An antibody Fv against a bacterial oxidoreductase domain

A glutamate near the target's C-terminus stood out at this site, met by both antibody chains at once in the starting model. The target was a bacterial pyruvate/ketoisovalerate oxidoreductase catalytic domain-containing protein. All structures and binding effects here were computed, and none has been checked by experiment.

Target sequence: MKNKLKNKMKEVNNILIVGLGGQGVLLASDVISIAAFKSGYDIKKSEVHGMSQRGGSVTTHIRFGSKIYSPLIKRGEADFILTLKNSEIGRVKDFLSGDGKIISVPEGLLDKLENKKTLNIAMIGILSKYLNISIDIWEKVIKETVPLKFQQLNLEAFEIGREGEFFIG

Starting Fv: VH: EVQLVESGAEVVKPGASVKMSCKASGYTFTEFYMHWIKQTPGQGLEWIGAIFIDSGKASYTQKFKVKATLTSDKSSSTAYMQLSSLTSEDSAVYFCARSISPGGTFFLYWGQGTSVTVSS VL: DIVMTQSPASLTVSLGQRATISCRASKSLLRYGKNYLHWYQQRPGQPPKLLIYLASKLHSGVPARFNGSGSGTDFTLNIHPVEEEDAATYYCQHYYNGLRTFGSGTKLEIK

The predicted pose of the binder on its target:
Amino acid sequence: MKNKLKNKMKEVNNILIVGLGGQGVLLASDVISIAAFKSGYDIKKSEVHGMSQRGGSVTTHIRFGSKIYSPLIKRGEADFILTLKNSEIGRVKDFLSGDGKIISVPEGLLDKLENKKTLNIAMIGILSKYLNISIDIWEKVIKETVPLKFQQLNLEAFEIGREGEFFIG
Amino acid sequence: EVQLVESGAEVVKPGASVKMSCKASGYTFTEFYMHWIKQTPGQGLEWIGAIFIDSGKASYTQKFKVKATLTSDKSSSTAYMQLSSLTSEDSAVYFCARSISPGGTFFLYWGQGTSVTVSS
Amino acid sequence: DIVMTQSPASLTVSLGQRATISCRASKSLLRYGKNYLHWYQQRPGQPPKLLIYLASKLHSGVPARFNGSGSGTDFTLNIHPVEEEDAATYYCQHYYNGLRTFGSGTKLEIK
């Protein structure tokens, strides 16, 4: 607990991504990591799999800041838990810090996506509102990491997540 | 109902700074951006930038990156804009505004405007 | 980087006639099948009020005599029939990649 003041200065961002196999957890991890790198941060990441089966839980750790010494987030130290499947939050809740935030899939988001497979990028759109990474960098990285035929769908998903055009009423 | 109530008119000298406020009510303040728009008689409306309240992250147009600073106080549901190194070209009415959605591409709710007059 | 050209700067229209206001963008505002162009009315001493969003969608409570049209780079606001309460300044506004720019405005007067 001696470095609680350092964590308040936001020099390190601890992001845990959780979802199921096939939801693009690893692609989301790559997009965030590359975007942080292009923004001048030091990055480490690690994939944590149990006994892997199709549709099983997938978890990745991403840490970035001015200097990162270890790829793993300690329990109670996640600044963000980003989920691609809300039912998976319970498996990782103990990673959340006292000031941490769980970013859940909002009700109605999937219905706004032309292709539901772009959910991972839409959730990065929501996360981007909390990170010191420019829109231009996010969009460049998305174009460079997703297949060419899906670039426009993923750029739209990123905007939908970031702008949150969920009209009430 | 959503309401945005801005602070009162300011008359200030060149070179000074001014800080205006926008008090929000009728919605969950932290879930939305607050936008700021400048209006001058000859120039019309100019979007200055926005702050996402939950994160405190602000963005600005190139023209206003140095001139304006956006902040907020979550406990009082109040957004602030500070203008620095004032000149006569900063004399304007300044609006805070919110979209219907957290970010949104248009402005549905507007404050009444804060008039700033820079006079020697 | 998008330049918005709004015309005319001023317009005087007889009661009951048609007012036509044009807005042109230097780049297409059509993205993802949507035209990111919005229209506002501002009466003297009041903040702007949303009329039309996404080029042609009428905001709730706005009279049907307001009609937005156009796509890509060229957009039009029509007011027909013009009523005395329509005397105001009208602005278009784009959205593009997180940026918002307003047109220069059109002042409508009723004679």

Numbering ran sequentially along each chain. Antibody residues carry a VH or VL label, and unlabeled residues belong to the target. The glutamate, E163, lay on an acidic helical stretch with E156 and E159, just before a loop bearing E165. VH CDR-H3 and VL CDR-L1 and CDR-L3 covered this stretch, while VH CDR-H2 rested against K129 and Y130.

The first mutant swapped Y to K at VL position 36, in CDR-L1, and was predicted to improve binding. The tyrosine had made a hydrogen bond to E159, whereas the lysine formed salt bridges with both E159 and E165. A positive charge between two carboxylates probably outweighed the loss of a few contacts elsewhere. This became the running best.

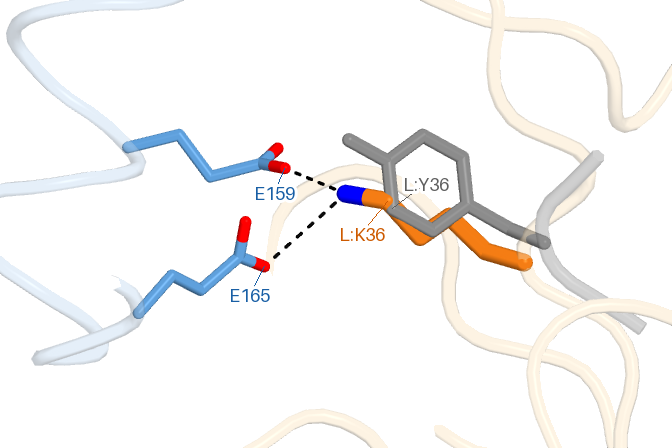
Y to K at VL position 36 beside E159 and E165, with the old side chain gray, the new one orange and target residues blue. The close-ups each come from a single predicted structure, whose polar contacts are dashed; the text counts only contacts that most of the models share.

Swapping F to W at VH position 106, in CDR-H3, was disfavored by the calculation. The phenylalanine had only grazed I168, and the larger tryptophan found no lasting contact with the target. So small a contact change did not readily explain the result.

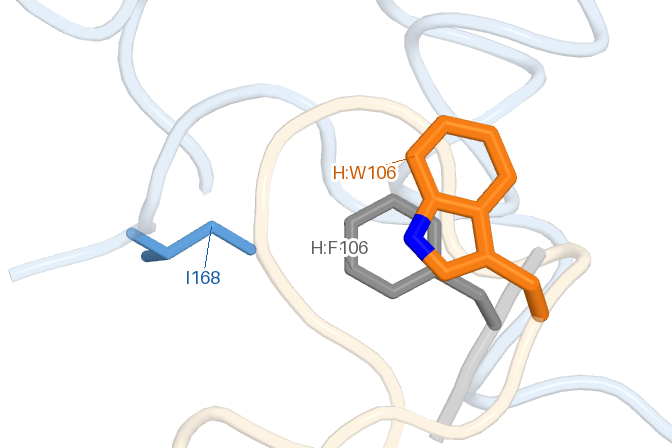
F to W at VH position 106, with I168.

Two VL swaps came next, K to Y at position 36 and R to Y at position 100, and predicted affinity decreased sharply. VL K36 had paired with E159 and E165, and VL R100, in CDR-L3, with E163. With both replaced, the model could not place the antibody reliably. Removing two positive charges from an acidic site was the likely cause, though the share due to VL R100 was not isolated.

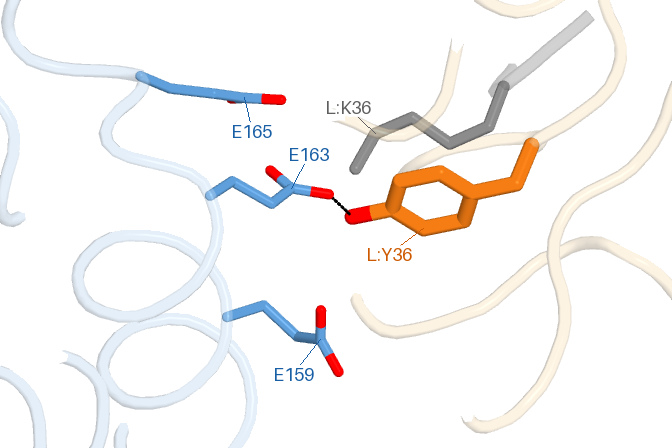
K to Y at VL position 36, with E159, E163 and E165.

Y to Q at VL position 32, in CDR-L1, was expected to reduce affinity greatly. The ring had lain against L155 and E156, but glutamine retained only E156. A flexible polar side chain appeared to be a poor cover for the leucine.

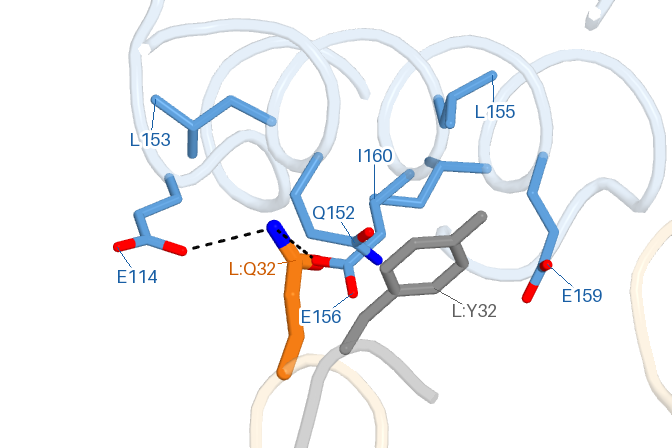
Y to Q at VL position 32, with target residues including L155, E156 and E159.

A mutant combining Y to F at VL position 32 with N to G at VL position 97 was favored by the calculation. Phenylalanine kept the packing against L155 and E156 and added Q152. In CDR-L3, the glycine gave up the asparagine's hydrogen bonds to D136 and E139 and just brushed I135. Elsewhere, VH Y33 gained a hydrogen bond to R162, and salt bridges formed from VL R31 to E159 and from VH K57 to E11. This mutant alone could not apportion the credit, and both swaps entered the running best.

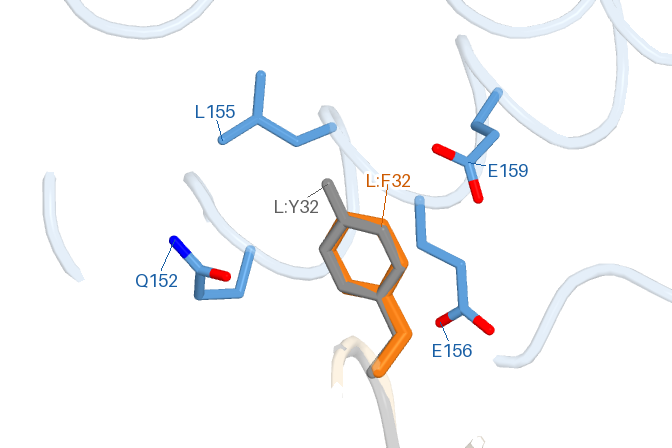
Y to F at VL position 32, with Q152, L155, E156 and E159.

With K to I at VH position 57, in CDR-H2, predicted affinity increased. The lysine had touched Y130 and formed the salt bridge with E11. Isoleucine gave up that bridge but nestled against both Y130 and L131, suggesting that hydrophobic contact was worth more than charge on this side of the site. The swap was carried forward.

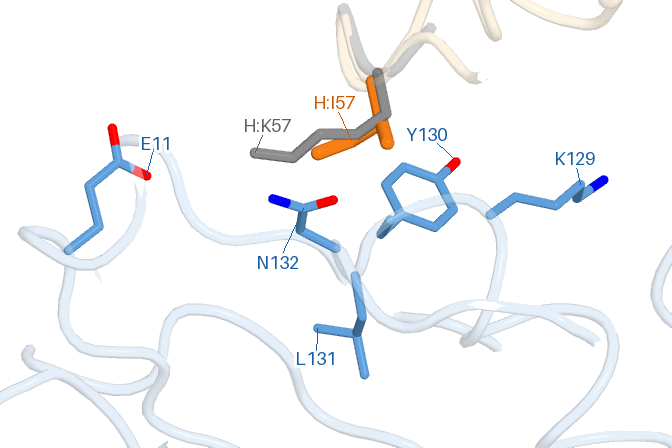
K to I at VH position 57, with E11, K129, Y130, L131 and N132.

S to T at VH position 55, together with Y to T at VL position 95, was predicted to impair binding. In CDR-H2, threonine still touched Y130 but lacked the serine's hydrogen bond to the K129 backbone. In CDR-L3, the tyrosine had lain across E159 and E163 and hydrogen-bonded to the latter, while its short replacement made no persistent contact. VH D54 and VH I57 also lost contacts with Y130. Either swap could have been responsible.

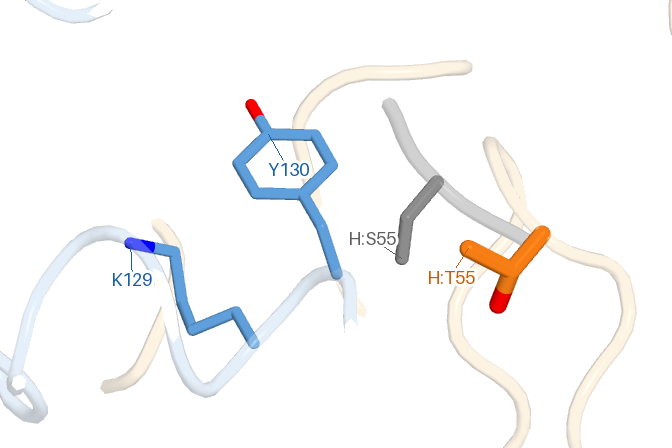
S to T at VH position 55, with K129 and Y130.

The calculation strongly disfavored F to L at VH position 52 paired with G to S at VL position 97. Leucine, in CDR-H2, contacted K129 and Y130 as phenylalanine had, and the serine added a hydrogen bond to E139, so the direct contacts did not account for the drop. VH D54 lost its hydrogen bond to Y130 and VH P102 left G164, hinting at a poorer fit that could not be pinned on either swap.

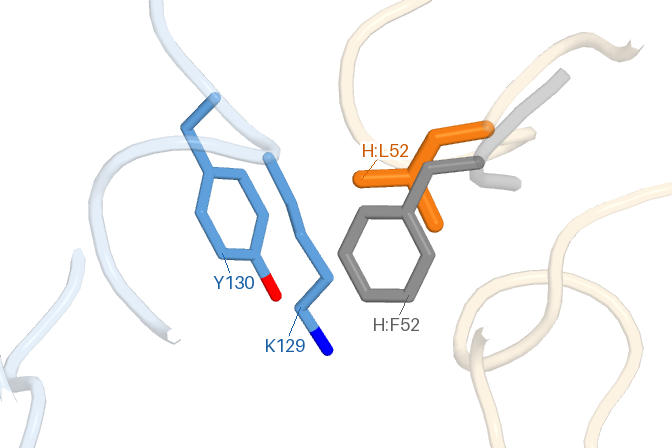
F to L at VH position 52, with K129 and Y130.

G to P at VH position 104 and K to R at VL position 34 were together expected to reduce affinity substantially. The CDR-H3 glycine had held E163 through backbone hydrogen bonds. Proline, which has no backbone NH to donate, lost that contact, and the antibody shifted. The arginine formed a salt bridge with E156, which the lysine had scarcely reached. Proline was the likelier culprit, but it was not tested alone.

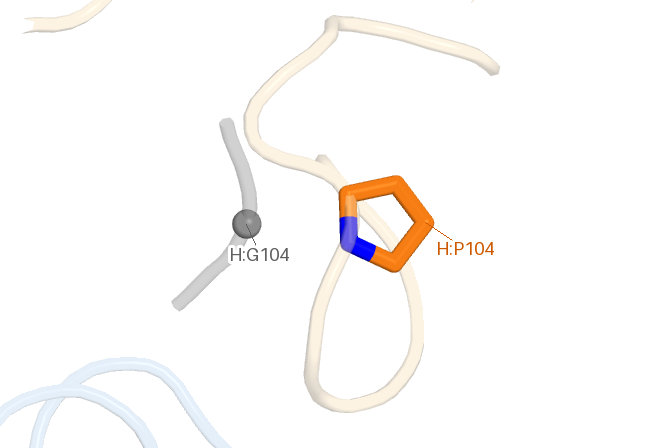
G to P at VH position 104, with the old binder laid onto the new pose and no target residue close enough to draw.

Predicted affinity decreased steeply with Y to Q at VL position 95. Glutamine preserved the hydrogen bond to E163 but not the ring's packing against E159 and E163. The pose moved, and both VH G104 and VL R100 let go of E163. As with threonine here, the missing ring was a plausible reason, since it may have braced the network around that glutamate.

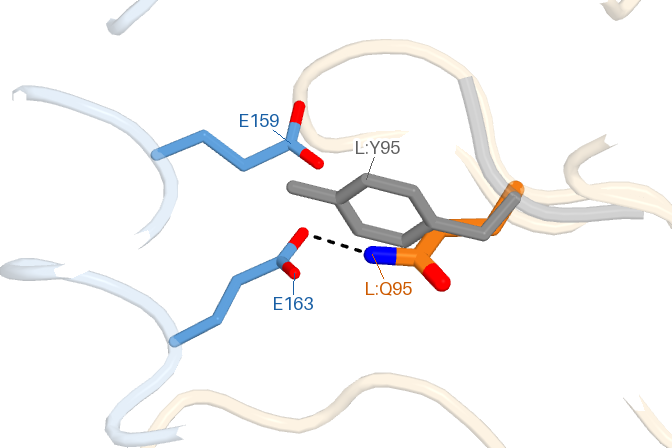
Y to Q at VL position 95, with E159 and E163.

G to T at VH position 103, in CDR-H3, was predicted to impair binding. The glycine's backbone had hydrogen-bonded to that of E163, whereas threonine hardly reached the residue. The antibody settled differently, and VH S101 switched from the backbone of E163 to that of E165. A branched side chain probably did not suit so close an approach.

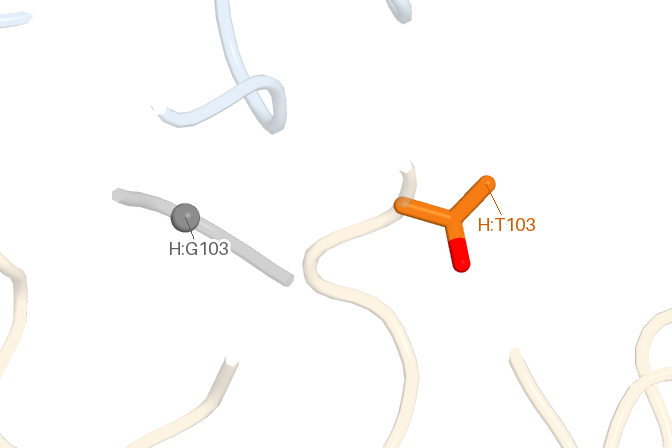
G to T at VH position 103, with the old binder laid onto the new pose and no target residue near enough to show.

Swapping S to W at VH position 55 was heavily disfavored by the calculation. Serine had fitted against Y130 while bonding to the K129 backbone, and with tryptophan no trustworthy pose emerged. Together with the threonine mutant, this suggested little room for added bulk.

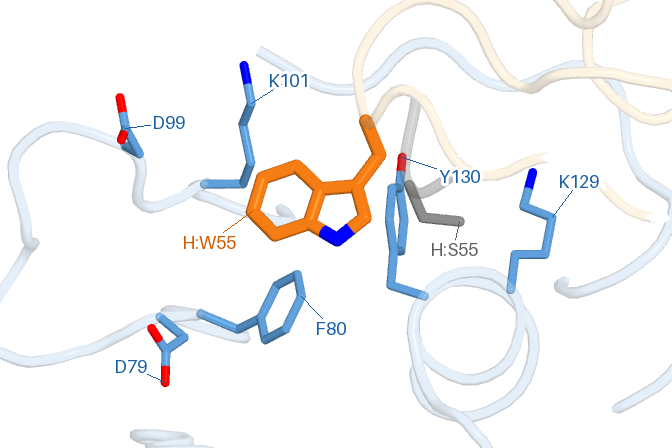
S to W at VH position 55, with target residues including K101, K129 and Y130.

F to I at VL position 32 left predicted affinity about the same. Isoleucine kept Q152 and E156 and traded L155 for E114 and L153. New packing elsewhere may have offset the salt bridges lost between VL R31 and E139 and between VL K36 and E165. An aromatic ring seemed dispensable if the side chain stayed nonpolar. The running best retained phenylalanine.

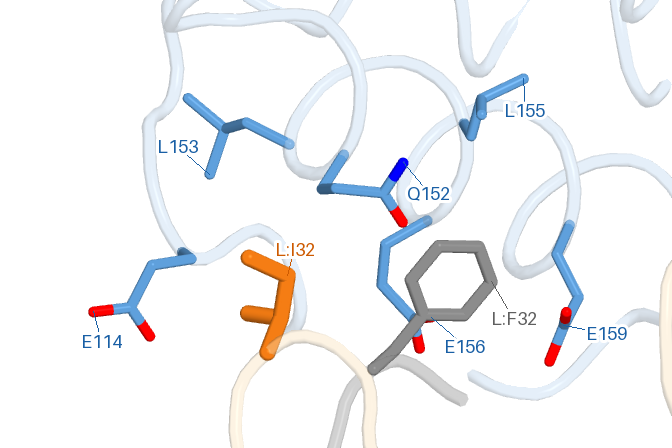
F to I at VL position 32, with E114, Q152, L153, L155, E156 and E159.

The reverse of an earlier swap, F to Y at VL position 32, was expected to reduce affinity. Both rings contacted Q152, L155 and E156, but with tyrosine the pose shifted and VL R31 lost its salt bridges to E139 and E159. The hydroxyl may have been hard to accommodate, which supported a role for phenylalanine in the earlier paired gain.

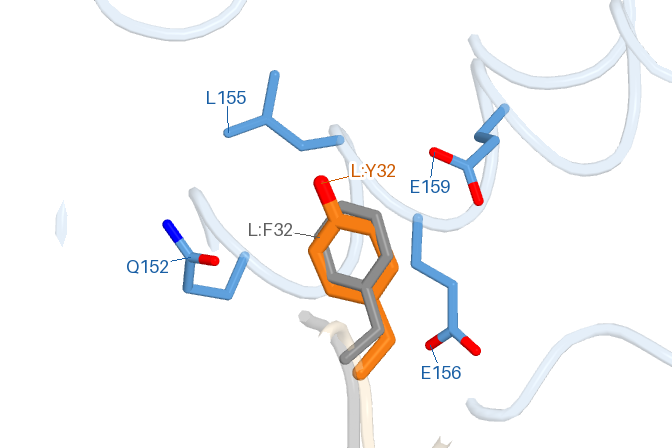
F to Y at VL position 32, with Q152, L155, E156 and E159.

The best design overall carried Y to F at VL position 32, Y to K at VL position 36, N to G at VL position 97 and K to I at VH position 57. The calculation favored it over the start by a wide margin and modeled its interface with confidence.

Final Fv: VH: EVQLVESGAEVVKPGASVKMSCKASGYTFTEFYMHWIKQTPGQGLEWIGAIFIDSGIASYTQKFKVKATLTSDKSSSTAYMQLSSLTSEDSAVYFCARSISPGGTFFLYWGQGTSVTVSS VL: DIVMTQSPASLTVSLGQRATISCRASKSLLRFGKNKLHWYQQRPGQPPKLLIYLASKLHSGVPARFNGSGSGTDFTLNIHPVEEEDAATYYCQHYYGGLRTFGSGTKLEIK

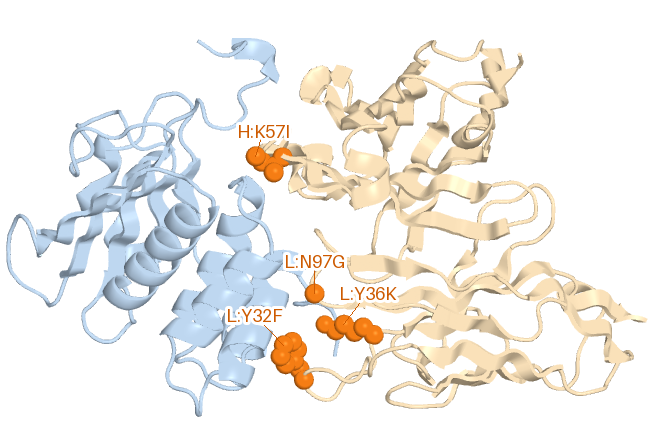
The final complex, with the target pale blue, the binder pale orange and side chains that differ from the start as orange spheres.

For this target, the predictions favored positive charge facing the glutamates: VL K36 at E159 and E165, VL R100 at E163, and VL R31 at E139 and E159. Around E163 they also favored the ring of VL Y95 and close backbone contact from glycines at VH positions 103 and 104. Nonpolar side chains were preferred at VL position 32, near L155, and at VH position 57, against Y130 and L131, where VH F52, VH D54 and a small VH S55 completed the patch. The predictions argued against removing the positive charges at VL positions 36 and 100, placing polar groups at VL position 32, shrinking VL Y95, or enlarging VH S55, VH F106 or those two glycines.